# Design review: a minibinder against shikimate kinase

Target, shikimate kinase: MYRKDLQVRNIVLIGMPSAGKSTVGVIIAKNLGMNFIDTDVLIQTRQGRLLQEILDTEGTESFLEIEEEAILSMDCSNTVIATGGSVVYGRKAMEHLKQNGLVIYLHIAMETVYTRLRNLKTRGVVLSKGQTLEDIYRERVPLYEKYAGIKLDCSNNSIEDTLEDTLEAVKREFGR

Starting binder, 76 residues: MREEYRRLLEQVYGKTPEGRRFLRELLEAAERAEARGETDEERLPEQAIFAIRARGIRHPDFEEQTRLIAKYFKPP

Structure prediction before any mutation:
């Protein structure tokens, strides 16, 4: 028995750490009958190591190469893909994701990023030597905007507000 | 706790040592609640969080995320 298949795109969530990409992404996938992948979990599975171990032992440059290779290996459809904050440094990775999916930038203002990350360790945040969080923000925001098909301003939102806005945008875009 | 829900929690929390510790505590607390007769899937996450907090363990961000996921994973 054959099911009539429609063209099905992925949804790709990008944005700074603490934007809520994984939590929002898993709920969107459930609500829309889509699969879910977190690229940080994909990296850990492929490498057999935690992200922090990779960063501690091999540094940022190696991590970015590993991240890009993991993303280039993806061949999926009808999937919500939550990405790490550094994914936008990988041009080939981003082109691969854009080709088969709608890229949604969950934008949060610098003040909100700083507040949410103030009490967290720097583990899992990809920093070059001597970089501050503000440096990373100013560097990455133009890249997020460059690759985004949709930008959602979530600066004053709870994660639940972000979820609701994202669901609305996806339903509008996919005609669901 | 339903297997689908547990697998998604692993995706959300499985990235850091802190997240994995929280997930282990959450699943253990939920199992204990189930063993005591709690069968309401909507109540299990909050009961597990309450049990974790009663032990003096606090994870406000993980607790908020867990509650949000539970809210949207209700059966049809």
């Amino acid at each position: 028995m054959y099911r009539k298949d429609l063209q099905v795109r992925n949804i790709v969530l990008i944005g700074m750490p603490s934007a809520g990409k994984s939590t929002v992404g898993v709920i969107i996938a459930k609500n829309l009958g889509m699969n879910f992948i977190d690229t940080d979990v994909l990296i850990q599975t492929r490498q057999g190591r935690l992200l922090q171990e990779i960063l501690d032992t091999e540094g940022t440059e190696s991590f970015l190469e590993i991240e890009e290779e993991a993303i280039l290996s993806m061949d999926c459809s009808n999937t919500v893909i939550a990405t790490g904050g550094s994914v936008v440094y990988g041009r080939k990775a981003m082109e691969h994701l854009k080709q088969n999916g709608l890229v949604i930038y969950l934008h949060i203002a610098m003040e909100t990023v700083y507040t949410r990350l103030r009490n967290l360790k720097t583990r899992g945040v990809v920093l070059s030597k001597g970089q501050t969080l503000e440096d990373i923000y100013r560097e990455r925001v133009p890249l997020y905007e460059k690759y985004a098909g949709i930008k959602l301003d979530c600066s004053n939102n709870s994660i639940e507000d972000t979820l609701e806005d994202t669901l609305e945008a996806v339903k509008r875009e996919f005609g669901r | 706790m339903r297997e689908e829900y547990r697998r998604l929690l692993e995706q959300v929390y499985g990235k850091t040592p802190e997240g994995r510790r929280f997930l282990r505590e959450l699943l253990e607390a939920a199992e204990r609640a189930e063993a005591r007769g709690e069968t309401d899937e909507e109540r299990l996450p909050e009961q597990a969080i309450f049990a974790i907090r009663a032990r003096g363990i606090r994870h406000p961000d993980f607790e908020e995320q867990t509650r949000l996921i539970a809210k949207y994973f209700k059966p049809p």

The site centres on a target helix that exposes Thr23, Val26 and Ile27, with Ile159 and Leu163 alongside. Target Lys30 and Glu160 add charge to this largely nonpolar patch, and Asp38 and Asp40 form an acidic area nearby. The binder meets the site mainly through helices 1 and 4 and the loop after helix 1.

All structures and outcomes here are computed predictions, and real binding may differ. Each round is compared with the reference, the best design so far.

## Round 1: Ile69Phe + Phe73Glu

This pair is predicted to be very harmful. In the reference, Ile69 on binder helix 4 rests against target Thr23, Val26 and Ile27, and binder Phe73 against target Lys30. The variant cannot be placed reliably. Crowding at 69 or losing the ring at 73 could be responsible.

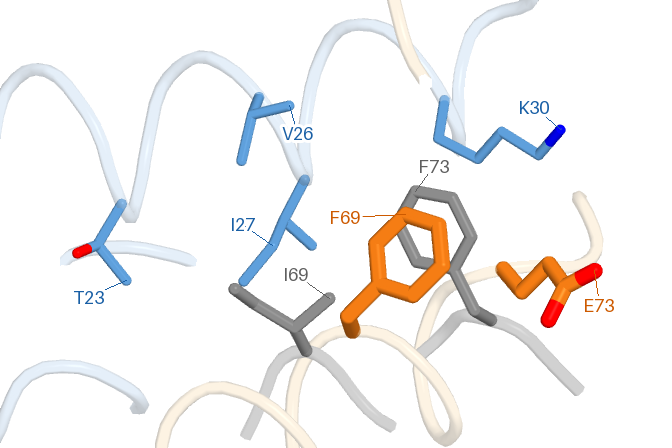
Ile69Phe + Phe73Glu, with old side chains gray, new ones orange, and target Thr23, Val26, Ile27 and Lys30 blue. Each close-up shows one of several predicted models, with close polar atoms joined by dashes; only those that persist from model to model count as bonds in the text.

## Round 2: Ile69Val

Ile69Val is predicted to be harmful. Valine, one carbon smaller, still reaches target Ile27 but loses Thr23 and Val26, suggesting that it underfills the patch. A new salt bridge from binder Lys15 to target Asp40 does not compensate.

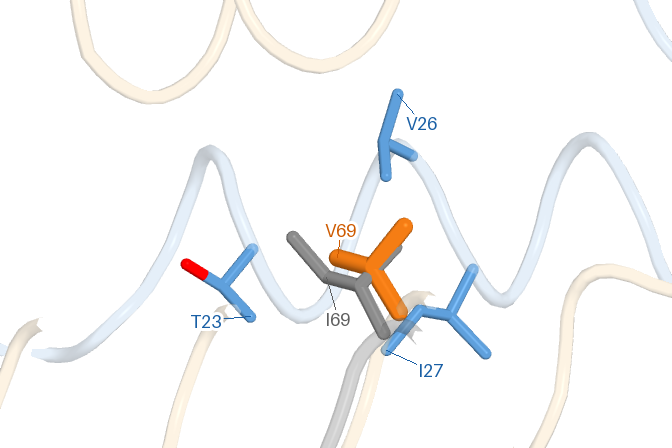
Ile69Val beside target Thr23, Val26 and Ile27.

## Round 3: Gln11Arg + Pro17Glu

Together, these edits are expected to be harmful. Binder Gln11 originally touches target Phe36 and hydrogen-bonds to the Asp38 backbone, while Pro17 on binder helix 2 meets target Leu50. Charged replacements may suit these spots poorly, but the variant's placement is too uncertain to tell.

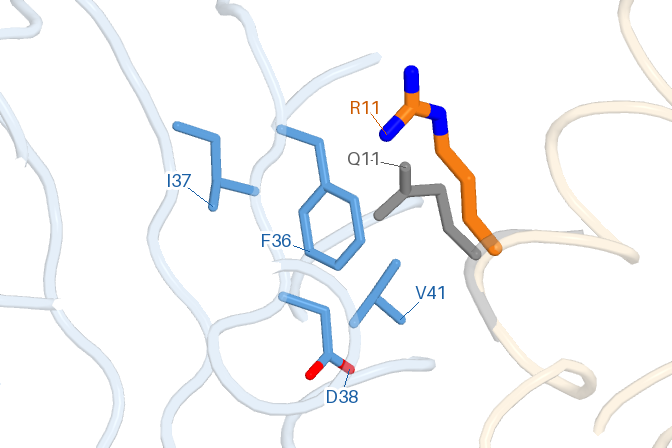
Gln11Arg near target Phe36, Ile37, Asp38 and Val41.

## Round 4: Leu68Gln + Ile69Trp

The predicted effect is strongly harmful. Binder Leu68 normally lies against target Ile27, Ile159 and Glu160. Glutamine brings polarity to this mostly nonpolar contact, and tryptophan adds considerable bulk next door. Either might explain why no dependable complex emerges.

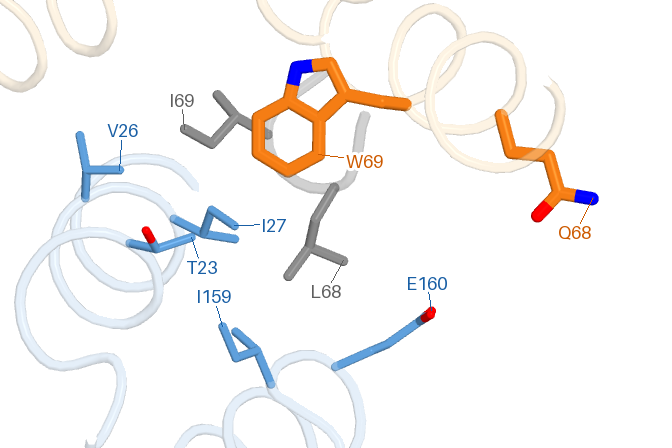
Leu68Gln + Ile69Trp laid onto the earlier design's pose, with target Thr23, Val26, Ile27, Ile159 and Glu160.

## Round 5: Glu25Tyr + Phe62Tyr

This combination is predicted to be harmless but brings no gain, so the reference stays. Binder positions 25 and 62, on helices 2 and 4, make no consistent target contact before or after.

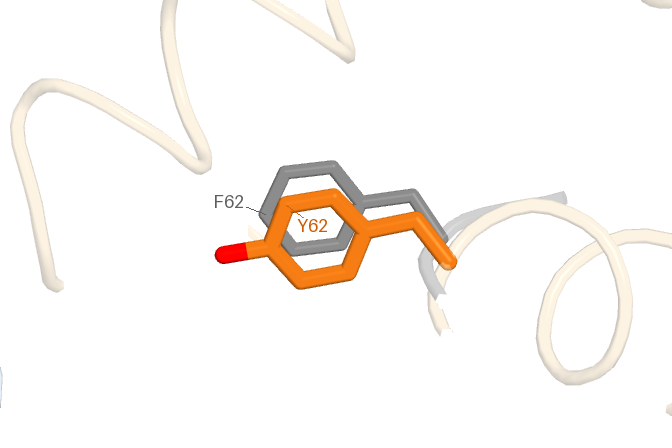
Phe62Tyr, with no target residue close enough to draw.

## Round 6: Tyr72Leu + Phe73Val

Replacing both aromatics is predicted to be very harmful. Binder Tyr72 covers target Ile27 and Leu163 and hydrogen-bonds to Glu160, while its neighbour meets target Lys30. The smaller replacements offer less surface and no hydroxyl, which may be why the binder finds no convincing position.

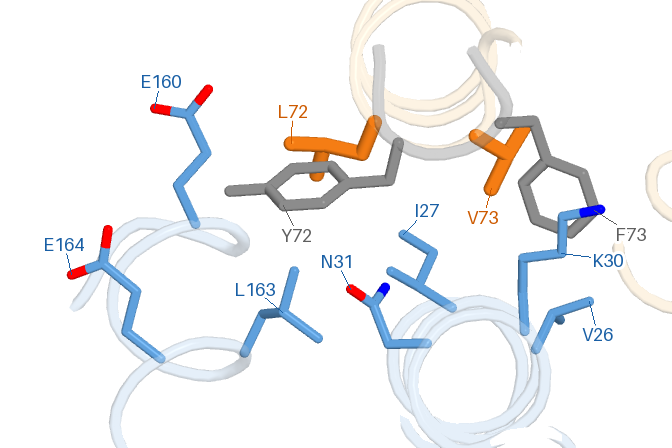
Tyr72Leu + Phe73Val among target residues including Ile27, Lys30, Glu160 and Leu163.

## Round 7: Glu25Tyr + Ile69Leu

These edits are computed to be severely harmful. The variant has no trustworthy placement. Glu25Tyr is tolerated in round 5, so suspicion falls on Ile69Leu, although it is not tested alone. Leucine matches isoleucine in size but branches differently, suggesting that shape matters against target Thr23, Val26 and Ile27.

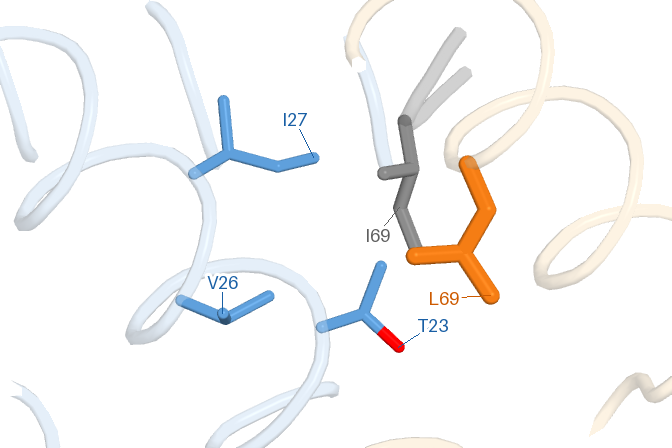
Ile69Leu facing target Thr23, Val26 and Ile27.

## Round 8: Gly14Ser + Pro75Ser

This pair is predicted to be helpful, and both edits enter the reference. Binder loop position 14 keeps its backbone hydrogen bond to target Gln44, and loop position 75 has no lasting target contact either way. Binder Gln11 loses its hydrogen bond to target Asp38. These contacts do not explain the gain.

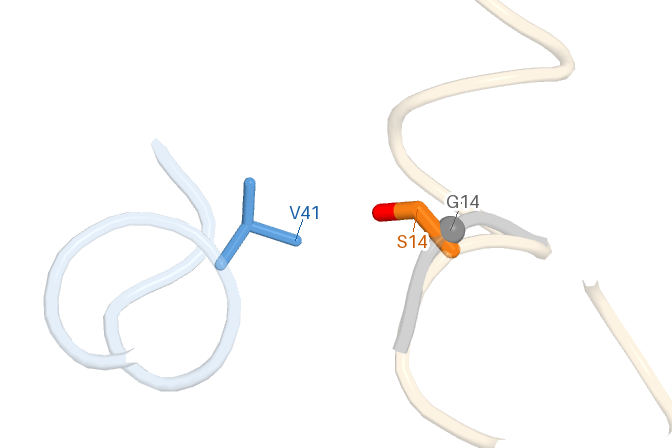
Gly14Ser beside target Val41.

## Round 9: Lys15Thr + Ile69Lys

A very harmful effect is predicted. In the reference, binder Lys15 hydrogen-bonds to target Ser22, forms a salt bridge with Asp38 and lies along Asp40 and Val41. Threonine lacks that reach and charge, while lysine at 69 would put charge on the nonpolar patch. Either could account for the unresolved placement.

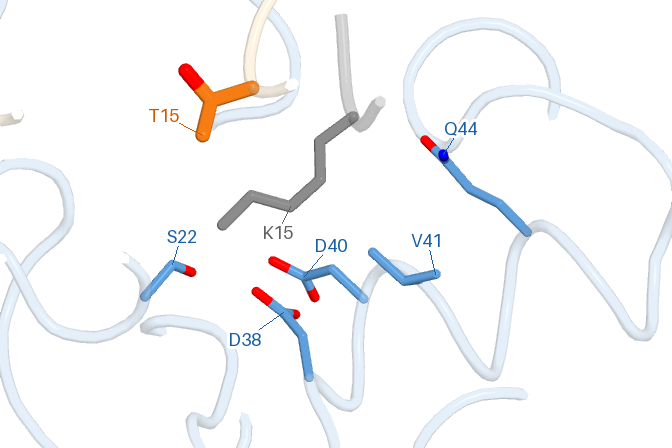
Lys15Thr laid onto the earlier design's pose, with target Ser22, Asp38, Asp40, Val41 and Gln44.

## Round 10: Leu68Val + Ala70Leu

The combination is predicted to be harmful. Binder Leu68 spans target Ile27, Ile159, Glu160 and Leu163, whereas valine reaches only Ile159. Binder Ile69 also loses target Val26, and binder Pro17 loses target Leu50, although binder Lys15 gains a salt bridge to target Asp40. Position 70 stays out of regular contact, so the shorter residue at 68 is the likelier, though unproven, cause.

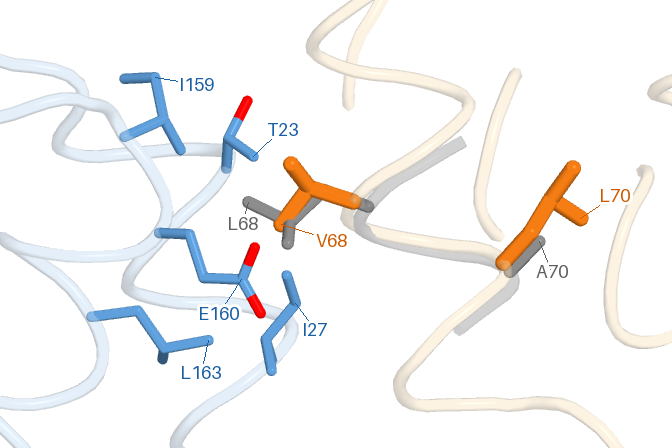
Leu68Val + Ala70Leu with target Thr23, Ile27, Ile159, Glu160 and Leu163.

## Round 11: Tyr13Phe + Phe50Glu

Predicted to be helpful together, these edits are carried forward. Neither position, on binder helices 1 and 3, consistently touches the target, and binder Phe73 loosens against target Lys30. The benefit may arise within the binder, since the interface offers no explanation.

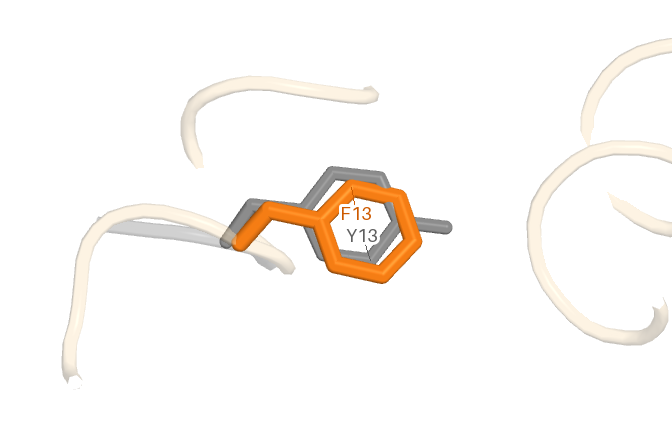
Tyr13Phe, with no target residue near enough to show.

## Round 12: Ile69Lys + Phe73Trp

This pair is expected to be highly harmful. No reliable complex is modelled. As in round 9, lysine replaces the binder's nonpolar contact with the target helix, a plausible cause. The larger ring at binder position 73, where phenylalanine only grazes target Lys30, may also contribute.

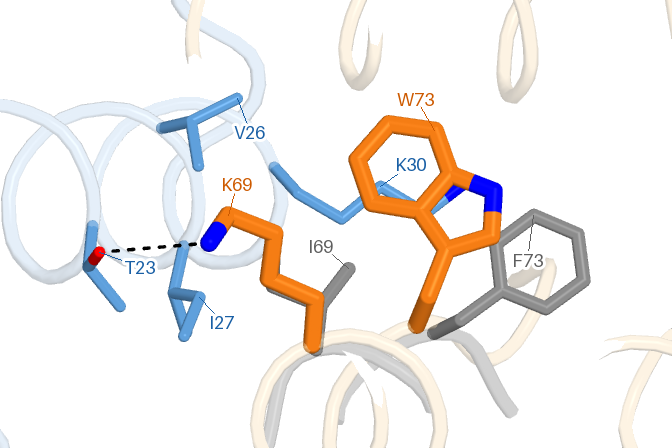
Ile69Lys + Phe73Trp beside target Thr23, Val26, Ile27 and Lys30.

## Round 13: Ser14Gln

Ser14Gln is predicted to be neutral, leaving the reference unchanged. The backbone hydrogen bond to target Gln44 gives way to glancing contact with Gln44 and Leu50, so that bond appears dispensable.

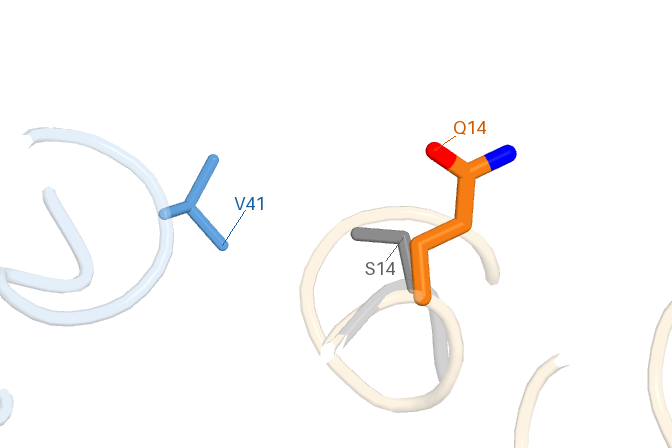
Ser14Gln near target Val41.

## Round 14: Glu4Tyr

Tyrosine here is predicted to be harmful. Glu4 on binder helix 1 forms a salt bridge with target Lys30, while tyrosine only leans against it. Binder Val12 gains contact with target Ser22 and Val26, and binder Asp61 with target Leu120, but binder Lys71 loses its packing against target Glu160. The charge pair seems worth more than the added contacts.

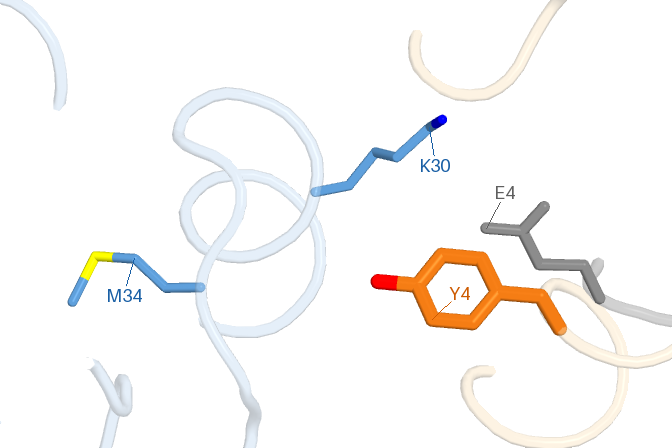
Glu4Tyr with target Lys30 and Met34.

## Round 15: Glu64Lys

This charge reversal is predicted to be harmful. Glu64 on binder helix 4 only brushes target Ser158 and Ile159. Lysine settles against Ile159, but target Glu160 loses its packing with binder Lys71 and its hydrogen bond with binder Tyr72. The positive charge may disturb this edge, though the cause is uncertain.

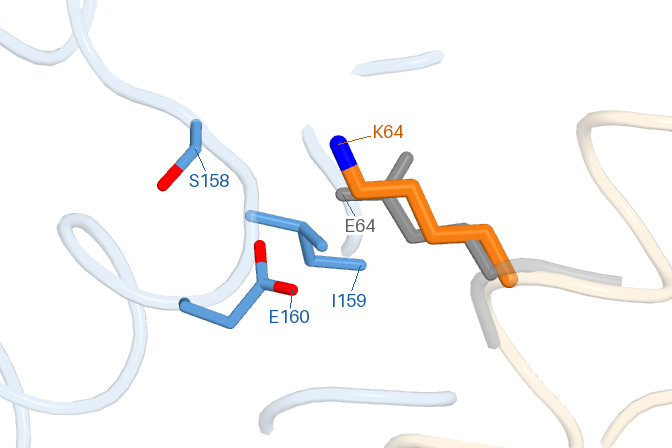
Glu64Lys beside target Ser158, Ile159 and Glu160.

## Round 16: Leu8Ala

Leu8Ala is predicted to be helpful and joins the reference. Alanine on binder helix 1 still touches target Val26. Binder Val12 gains target Ser22, and binder Phe73 gains target Ile27 and Lys30, so a smaller residue may let its neighbours sit closer. The same Glu160 contacts disappear as in round 15, suggesting that their loss alone does not explain that result.

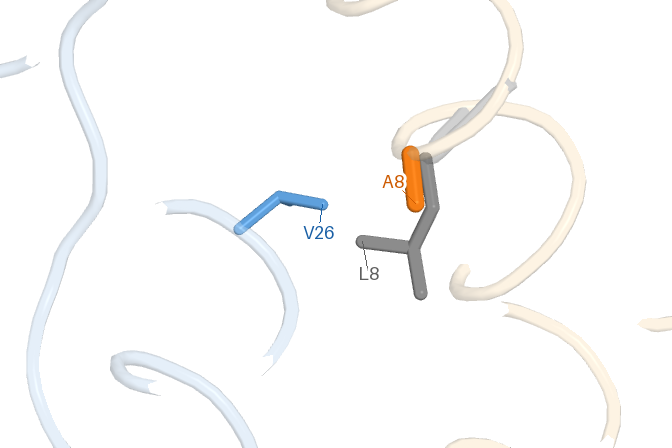
Leu8Ala next to target Val26.

## Round 17: Glu64Met

Methionine is predicted to be harmless, without improving on the reference, and is not kept. Both side chains now contact target Ile159, while binder Leu68 loses target Leu163 in the variant. Position 64 apparently does not need a negative charge.

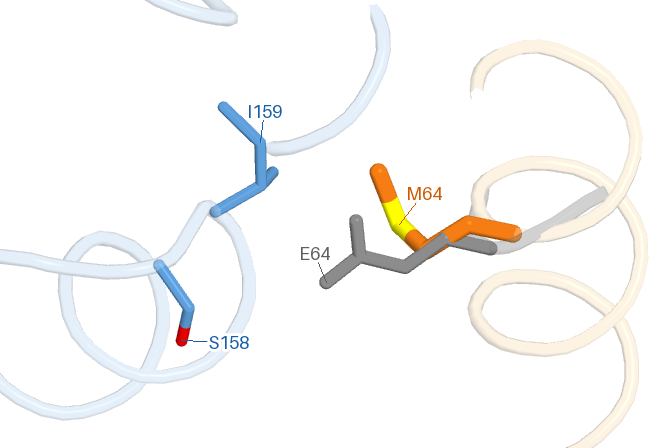
Glu64Met with target Ser158 and Ile159.

## Round 18: Arg55Gln

The predicted effect is neutral, and the reference stands. Neither residue at this position on binder helix 3 holds a target contact. Binder Arg2 comes near the like-charged target Lys30 without evident cost.

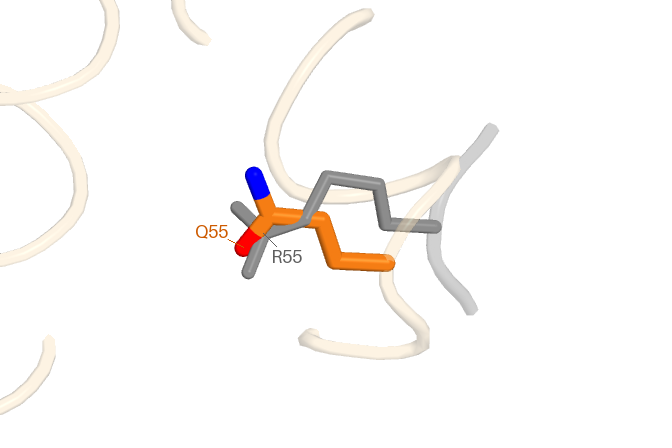
Arg55Gln, with no target residue within drawing range.

## The final design and what the target wants

The best variant carries Leu8Ala + Tyr13Phe + Gly14Ser + Phe50Glu + Pro75Ser. It ranks far above the start, and its interface is predicted with confidence.

Final binder: MREEYRRALEQVFSKTPEGRRFLRELLEAAERAEARGETDEERLPEQAIEAIRARGIRHPDFEEQTRLIAKYFKSP

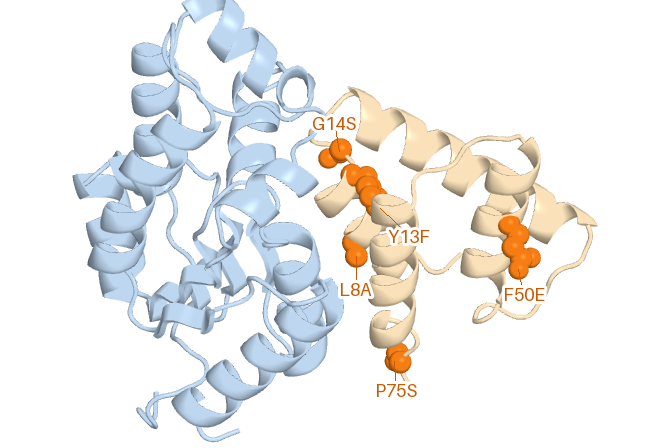
The whole final complex, with the target pale blue, the binder pale orange and side chains that differ from the start as orange spheres.

The predictions favor a closely fitted nonpolar face on binder helix 4. Isoleucine at 69 meets target Thr23 and Ile27, leucine at 68 spans target Ile27, Ile159 and Leu163, and aromatics at 72 and 73 extend the cover to target Val26 and Lys30. On helix 1, alanine is preferred to leucine at 8.

Around this core they favor complementary charges: binder Glu4 with target Lys30, and binder Lys15 with target Asp38, although Lys15 is never edited alone. Binder Lys71 pairs with target Glu160 but is untested. Binder positions 14, 55 and 64 accept some variation.

The predictions argue most consistently against replacing Ile69, since every variant that does so fares worse, though only valine is tried alone. They also disfavor the pairs that shorten Leu68, make it polar or remove both aromatics, along with Gln11Arg + Pro17Glu, tyrosine at 4 and lysine at 64.